Researcher: The target is NirD, the small subunit of nitrite reductase from Shewanella: MSWINICDEKALPSFGGIAAWIENRAIAIFNLKEQGLFAICNTDPATGVSLLSRGLICELEGDIFVASPLHKQHYSLTNGQCIEDANLSVLLYRVRCENGRVWVQPTSEAIDSLSSGS

The starting design is a 92-residue minibinder: GIPLNLFDEKGKPLSVKEIKKQLREILKNKGKVYIGQHRPPVILSIEVLEEVIKQYKEVKEILKKLGNVNAVGFLSEEEKFLEALLAIKRKQ

Co-folded model of the target and the binder:
Amino acid sequence: MSWINICDEKALPSFGGIAAWIENRAIAIFNLKEQGLFAICNTDPATGVSLLSRGLICELEGDIFVASPLHKQHYSLTNGQCIEDANLSVLLYRVRCENGRVWVQPTSEAIDSLSSGS
Amino acid sequence: GIPLNLFDEKGKPLSVKEIKKQLREILKNKGKVYIGQHRPPVILSIEVLEEVIKQYKEVKEILKKLGNVNAVGFLSEEEKFLEALLAIKRKQ
Repeated sequence: MSWINICDEKALPSFGGIAAWIENRAIAIFNLKEQGLFAICNTDPATGVSLLSRGLICELEGDIFVASPLHKQHYSLTNGQCIEDANLSVLLYRVRCENGRVWVQPTSEAIDSLSSGS
Repeated sequence: GIPLNLFDEKGKPLSVKEIKKQLREILKNKGKVYIGQHRPPVILSIEVLEEVIKQYKEVKEILKKLGNVNAVGFLSEEEKFLEALLAIKRKQ
């Protein structure tokens, strides 16, 4: 599995996100400071529009969500599930900060869920 | 990654001229990773959004001729968002 270098960690807004376009995929990366980095598919599945990195971060009942900036949907940053519609979800991606740089693994969620022993 | 910003560091909207400058950099430099802005451009006027979308379309045609599939994909996703925003603003 390959890790892709995205940007300097200082380029990540605190409690906000950026969109990274990598190999025909748009990935939203969020910096929640002490809670770490989170990465999800940037495309809002309710509309097909790539916009979630621009959403507001919300903490609701012990979980962290991003609210779609153009619509009412909230997607969990920890499991990808939509609050408003159980049939909607977003893929999650592995992300880390190493040596002051942000790295994302743009691997298929299905591959990650089948083989994770780490 | 190669950035495309619609706002400066203080959150002020960039001029169309400044946005075109960044698009020229995308034309000059083939990137593996492109970085989109974190802020929703809801404060941009309909006129600015229309012009920015026009510029994205023009630059995409050049990028297609250059074979830069990755940059075309990036601008297409950014354009799709701006079109959605424009549609919402026109209803208000």

How does it sit?

Modeller: Every structure and outcome here is a prediction, with no binding measurements behind it. The binder's first strand pairs with a target strand, Tyr34 and Gly36 making backbone hydrogen bonds to target Trp21 and Ala19. From the binder's third helix, Asn70, Phe74 and Glu77 gather around that tryptophan. Further along, Glu78 forms a salt bridge with target Arg54, and Phe81 rests against target Val49, Leu51, Arg54 and Leu70.

Researcher: What does mutating the binder's leucine 4 to isoleucine do?

Modeller: Predicted binding is reduced. This loop residue has no stable target contact to begin with, so the contacts don't explain why the variant cannot be placed reliably.

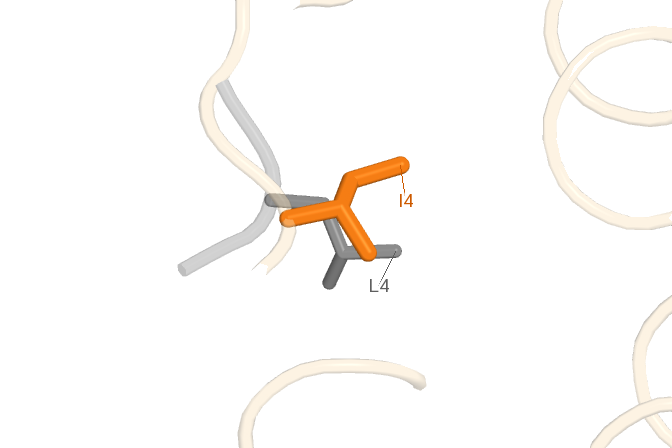
Leucine 4 to isoleucine, old side chain gray and new orange; target residues, blue elsewhere, are too distant to draw. Throughout, dashed lines are the polar contacts of just the one model drawn; only those that persist from model to model count as bonds in the text.

Researcher: And glycine 36 to isoleucine with glutamate 79 to isoleucine?

Modeller: The pair scores below the starting design. Gly36 bonds to target Ala19, while helical Glu79 has no lasting target partner. The variant's placement is uncertain, and neither mutation can be blamed separately.

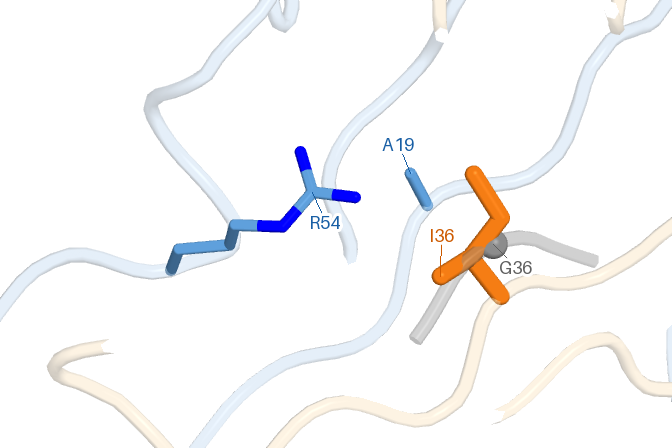
Glycine 36 to isoleucine, with target Ala19 and Arg54.

Researcher: Histidine 38 to serine, plus isoleucine 88 to valine?

Modeller: This is favored by the calculation and becomes the incumbent, the design that further mutations build on. In the loop, His38 lay against target Pro13 and Gly17, whereas serine just grazes target Arg54. In the helix, valine gives up Ile88's contact with target Leu70. Smaller side chains may ease crowding, but the contacts show no clear reason for the gain.

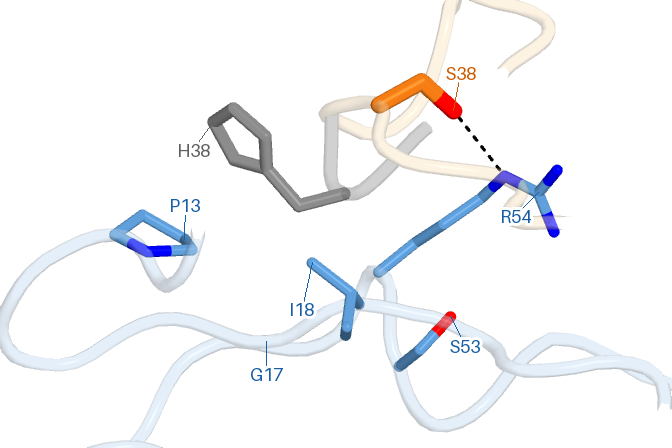
Histidine 38 to serine, with target Pro13, Gly17 and Arg54.

Researcher: What about arginine 39 to histidine and glycine 73 to alanine?

Modeller: Together they score below the incumbent. Loop residue 39 still only skims the target, while Ala73 presses on target Trp21, which glycine hardly reached. Binder Ile35 and Ser38 gain contacts, but Val33 and Pro40 lose some, and Asn70 loses a hydrogen bond to target Trp21. The added methyl might disturb that area, though it isn't tested alone.

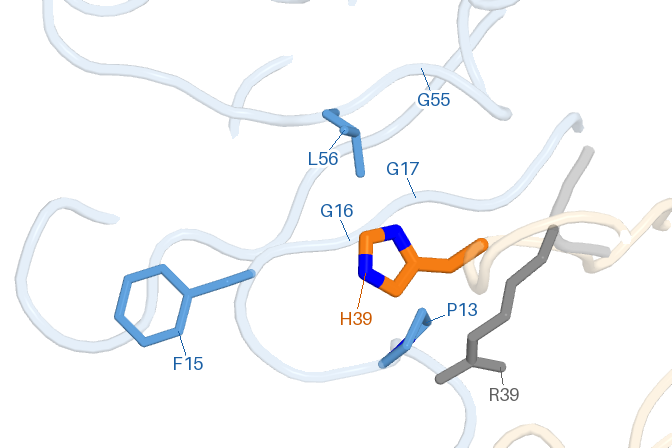
Arginine 39 to histidine, with target Pro13, Phe15 and Gly17.

Researcher: Proline 40 to leucine?

Modeller: Predicted binding is improved, and the mutation is kept. This loop position retains target Arg54 and now reaches target Pro69, probably because leucine extends its nonpolar surface further than proline's ring. Elsewhere, binder Ile35 gains target Ile6, while Phe81 lets go of target Leu70.

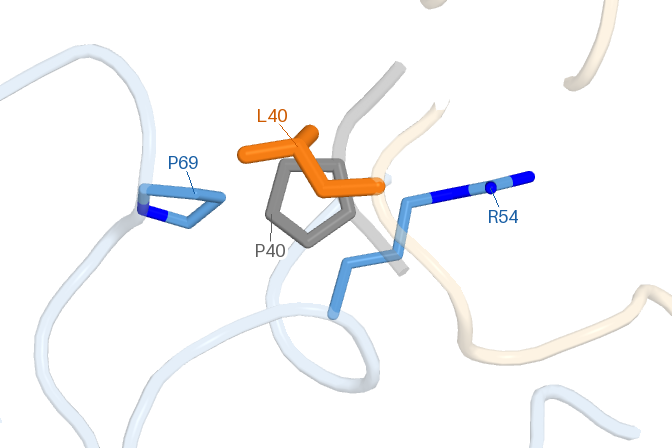
Proline 40 to leucine, with target Arg54 and Pro69.

Researcher: How does valine 33 to glutamate fare?

Modeller: It is strongly disfavored by the calculation. Just before the strand, valine nestles against target Ile6 and Ile22; glutamate meets target Ile4 instead, and binder Ile35, Leu40 and Asn70 also lose contacts. A charge presumably suits that hydrophobic patch poorly.

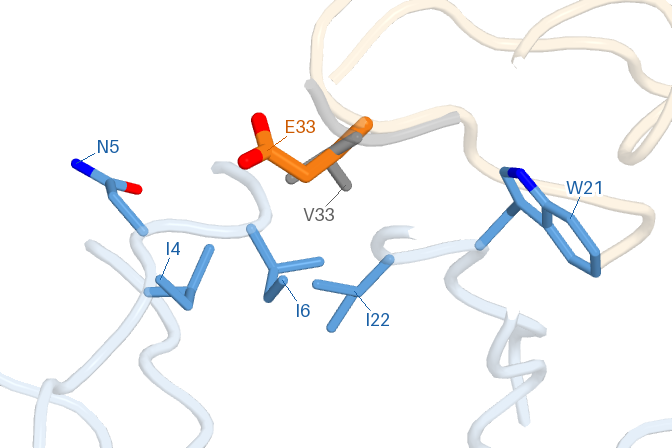
Valine 33 to glutamate, with target Ile4, Ile6 and Ile22.

Researcher: Asparagine 70 to glutamine, with glycine 73 to proline?

Modeller: That variant is far less likely to bind, by the model, and has no dependable pose. Asn70 was hydrogen-bonded to target Trp21 and Glu23, with Gly73 brushing the tryptophan. Glutamine may be too long for those bonds, and proline may distort the helix.

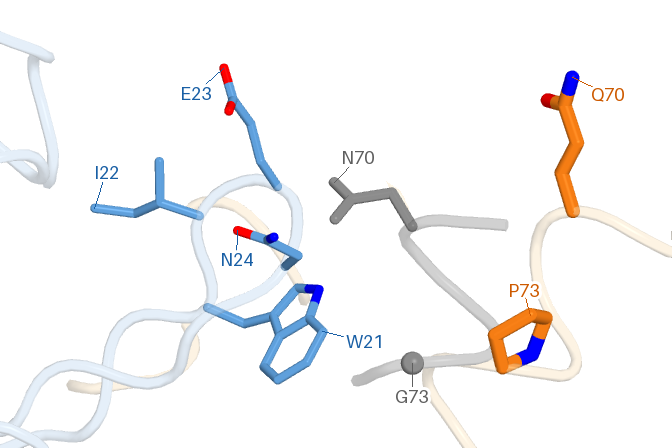
Asparagine 70 to glutamine and glycine 73 to proline, overlaid on the earlier pose, with target Trp21 through Asn24.

Researcher: Proline 3 to phenylalanine?

Modeller: Predicted binding is essentially unchanged, so the incumbent stays. Proline had no steady partner, and phenylalanine reaches target Cys7 and Ala11. Extra contact from this terminal loop apparently adds little.

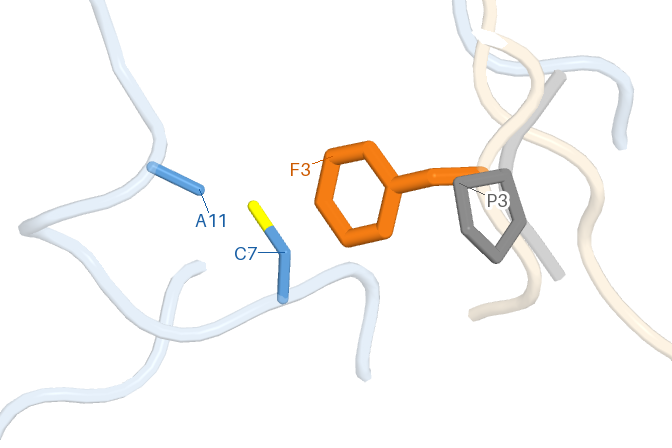
Proline 3 to phenylalanine, with target Cys7 and Ala11.

Researcher: And phenylalanine 81 to tyrosine?

Modeller: It scores far below the incumbent. The ring stays against target Leu51 and Arg54 but loses target Val49. Tyrosine adds only a hydroxyl, which suggests that a polar group is costly to bury in this largely nonpolar spot.

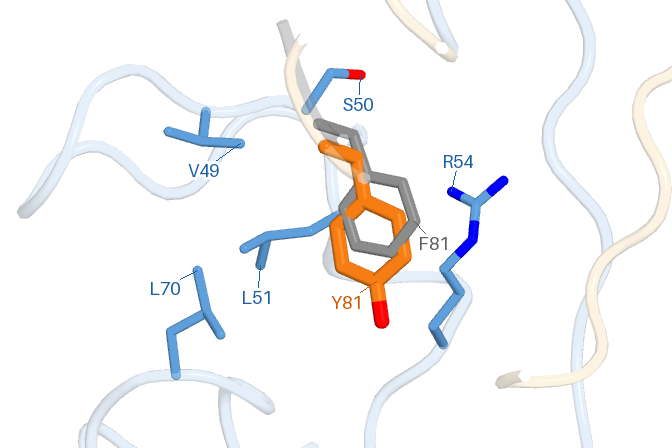
Phenylalanine 81 to tyrosine, with target Val49, Leu51 and Arg54.

Researcher: What does glycine 73 to proline do alone?

Modeller: Predicted binding is sharply reduced. Glycine's touch on target Trp21 is faint, yet the variant has no trustworthy placement. Proline lacks the amide hydrogen a helix needs, so it plausibly bends the segment carrying binder Asn70 and Phe74.

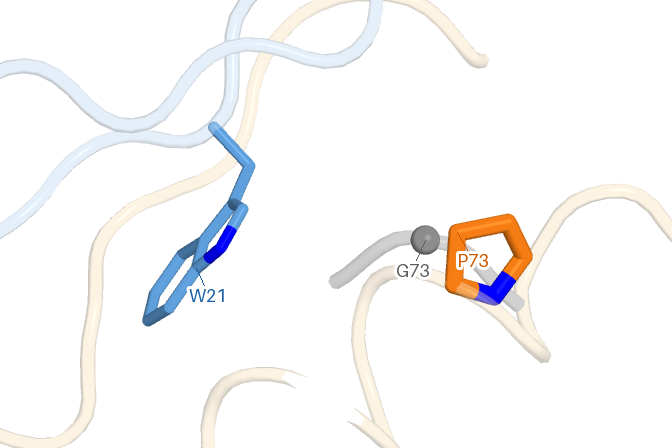
Glycine 73 to proline, with target Trp21.

Researcher: Asparagine 70 to glutamate?

Modeller: This is computed to be very unfavorable. The hydrogen bonds to target Trp21 and Glu23 vanish, and binder Val33 loses target Ile22. Asparagine's amide can donate hydrogen bonds, while a carboxylate cannot and may also be repelled by target Glu23.

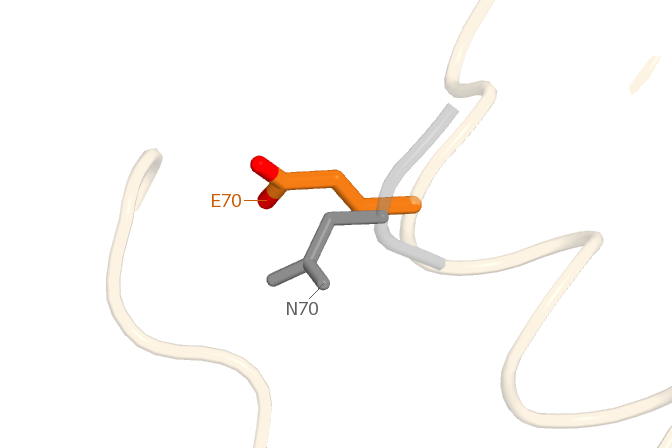
Asparagine 70 to glutamate, the old binder overlaid on the new pose, with no target residue near enough to draw.

Researcher: Glycine 1 to proline together with phenylalanine 74 to leucine?

Modeller: They score far below the incumbent. Residue 1 trades its backbone bond to target Ile6 for contact with target Cys7, while Leu74 still meets target Trp21. The binder shifts: Tyr34 loses its backbone bond to that tryptophan, Ile35 forms one to target Ala19, and Val33 leaves its hydrophobic patch. The altered strand pairing may be the cost, and either mutation could cause it.

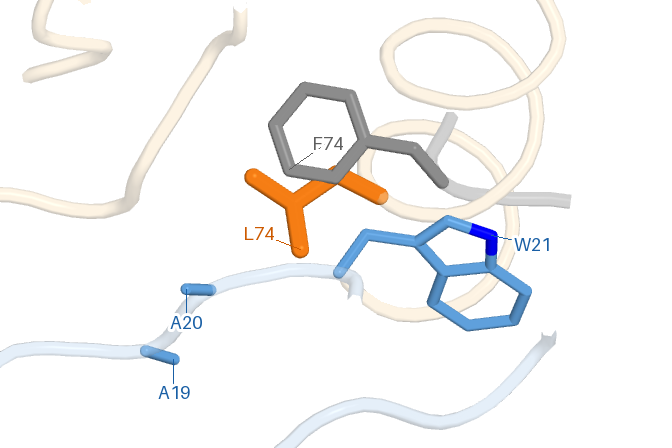
Phenylalanine 74 to leucine, with target Ala19, Ala20 and Trp21.

Researcher: Serine 38 to asparagine, with phenylalanine 81 to tyrosine?

Modeller: The calculation strongly disfavors this pair. In the incumbent, Ser38 hydrogen-bonds to the backbone of target Gly17; asparagine makes only glancing contacts, and binder Leu40 loses target Arg54. Tyr81 keeps all of phenylalanine's partners here, but it was damaging alone, so the asparagine need not be responsible.

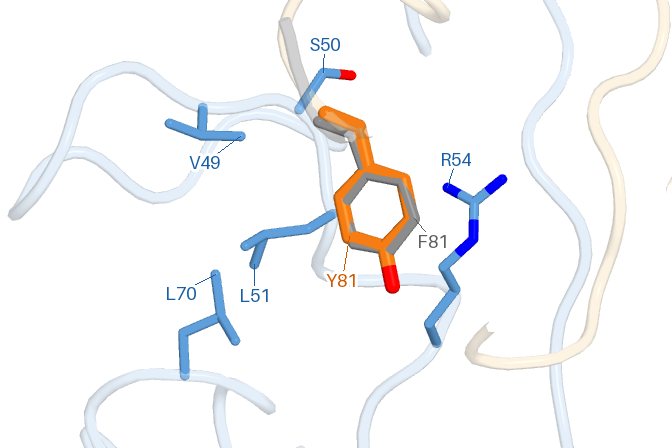
Phenylalanine 81 to tyrosine, beside target Val49, Leu51 and Arg54.

Researcher: How about lysine 32 to isoleucine and glutamate 78 to arginine?

Modeller: Binding is much less likely, by the model, and no convincing pose emerges. Loop residue Lys32 only skirted target Trp21 through Glu23, but Glu78 made the salt bridge to target Arg54. Setting arginine against arginine is the likelier problem, although it isn't isolated.

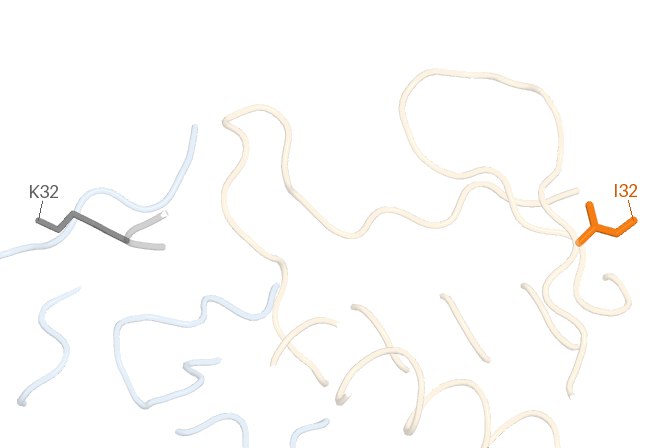
Lysine 32 to isoleucine, overlaid on the earlier pose, with no target residue close enough to show.

Researcher: Lysine 32 to arginine, plus tyrosine 34 to arginine?

Modeller: Predicted binding is greatly reduced, with the placement unresolved. The first mutation preserves a charge at the interface's edge. The second removes an aromatic ring lying on target Trp21, at a position that also pairs with its backbone, so it probably matters more.

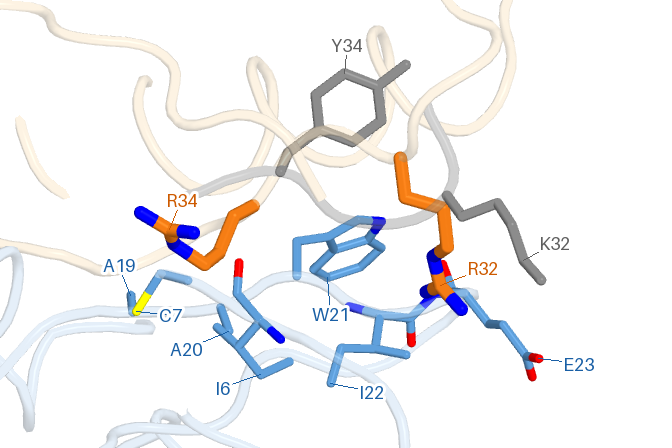
Tyrosine 34 to arginine and lysine 32 to arginine, overlaid on the earlier pose, with target Trp21, Ile22 and Glu23.

Researcher: Phenylalanine 81 to glutamine?

Modeller: It is computed to be highly unfavorable. Glutamine hydrogen-bonds to target Arg54 and the backbone of target Ser50, but abandons target Val49 and Leu51. Binder Val33 and Leu40 lose contacts too. The new polar bonds apparently cannot repay the lost hydrophobic burial.

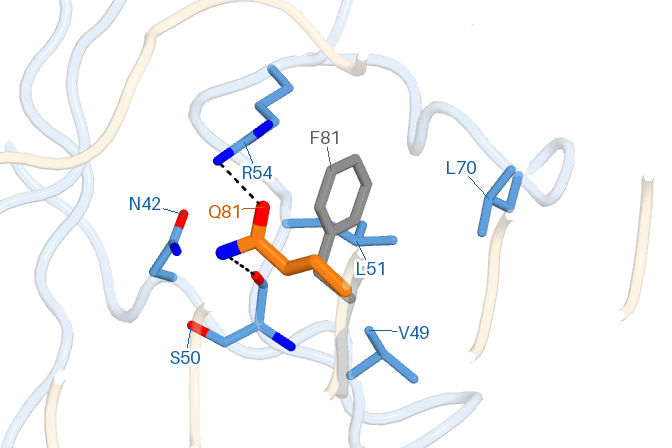
Phenylalanine 81 to glutamine, with target Val49, Ser50, Leu51 and Arg54.

Researcher: Glycine 36 to isoleucine with arginine 39 to histidine?

Modeller: This variant scores above the incumbent and replaces it. Ile36 keeps the backbone bond to target Ala19, and His39 bonds through its backbone to target Arg54, which Arg39 merely grazed. Binder Asn70 loses its bond to target Glu23. Isoleucine's preference for strands may help, as may removing a positive charge near target Arg54. Each mutation appeared earlier in a disfavored pair, so accompanying changes seem to matter, and neither earns sole credit.

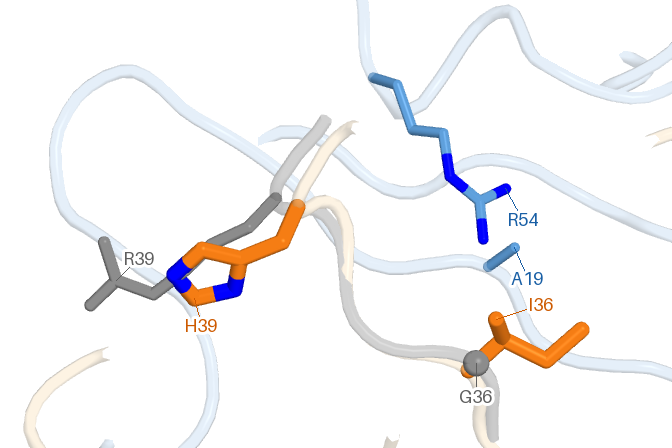
Glycine 36 to isoleucine and arginine 39 to histidine, with target Ala19 and Arg54.

Researcher: Isoleucine 35 to serine?

Modeller: Predicted binding is severely reduced. From the strand, isoleucine fits against target Ile6, Ile18 and Ala20; with serine, the binder cannot be positioned with confidence. A small polar side chain probably leaves that greasy surface uncovered.

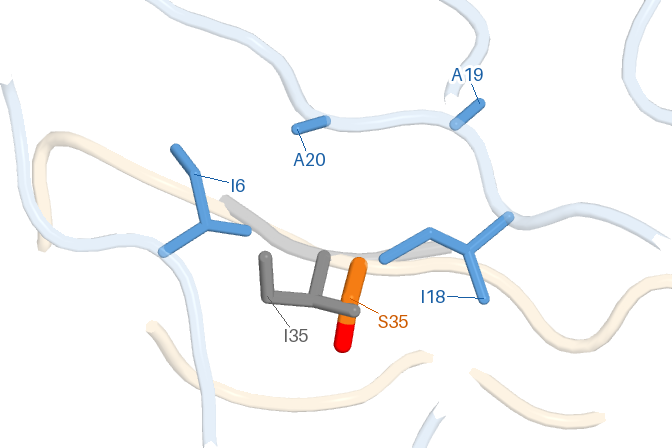
Isoleucine 35 to serine, with target Ile6, Ile18 and Ala20.

Researcher: Tyrosine 34 to valine, with phenylalanine 81 to tyrosine?

Modeller: The combination scores far below the incumbent and lacks a reliable pose. Valine suits strands but offers target Trp21 no ring, and tyrosine brings its hydroxyl to the position facing target Val49 and Leu51. Since Tyr81 already fares badly alone, valine's share is unknown.

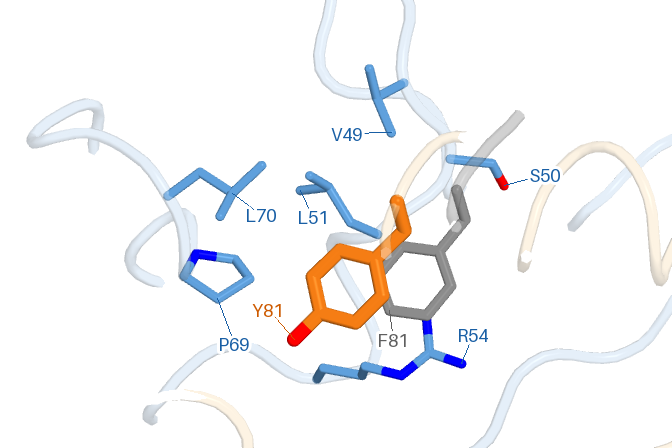
Phenylalanine 81 to tyrosine, near target Val49, Leu51 and Arg54.

Researcher: Which design is best overall?

Modeller: The one carrying glycine 36 to isoleucine, histidine 38 to serine, arginine 39 to histidine, proline 40 to leucine and isoleucine 88 to valine. It scores far above the start, and its interface is confidently predicted.

Its sequence is: GIPLNLFDEKGKPLSVKEIKKQLREILKNKGKVYIIQSHLPVILSIEVLEEVIKQYKEVKEILKKLGNVNAVGFLSEEEKFLEALLAVKRKQ

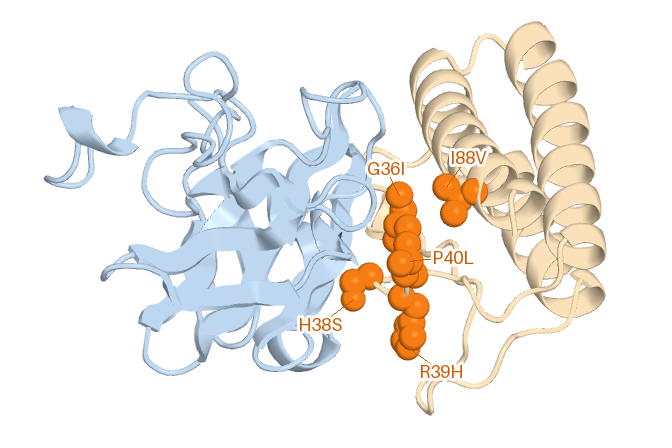
The final complex, target pale blue and binder pale orange, with side chains that differ from the start as orange spheres.

Researcher: So what does this target want from a binder?

Modeller: The predictions favor a strand whose positions 34 and 36 pair with the backbone of target Trp21 and Ala19, while hydrophobic Val33 and Ile35 cover target Ile6, Ile18, Ala20 and Ile22. Around target Trp21, they favor the hydrogen-bonding amide of binder Asn70, and probably aromatic rings at 34 and 74, though those change only in pairs.

Near target Arg54, they favor binder Phe81 lying on target Val49 and Leu51, Leu40 reaching target Pro69, and probably an acid at 78. Binder Ile36, Ser38 and His39 belong to favored pairs, with the latter two hydrogen-bonding to target Gly17 and Arg54.

They disfavor polar or charged replacements at binder positions 33, 35 and 81, even tyrosine for phenylalanine, along with glutamate at 70, proline in the helix at 73 and, by inference, a positive charge facing target Arg54.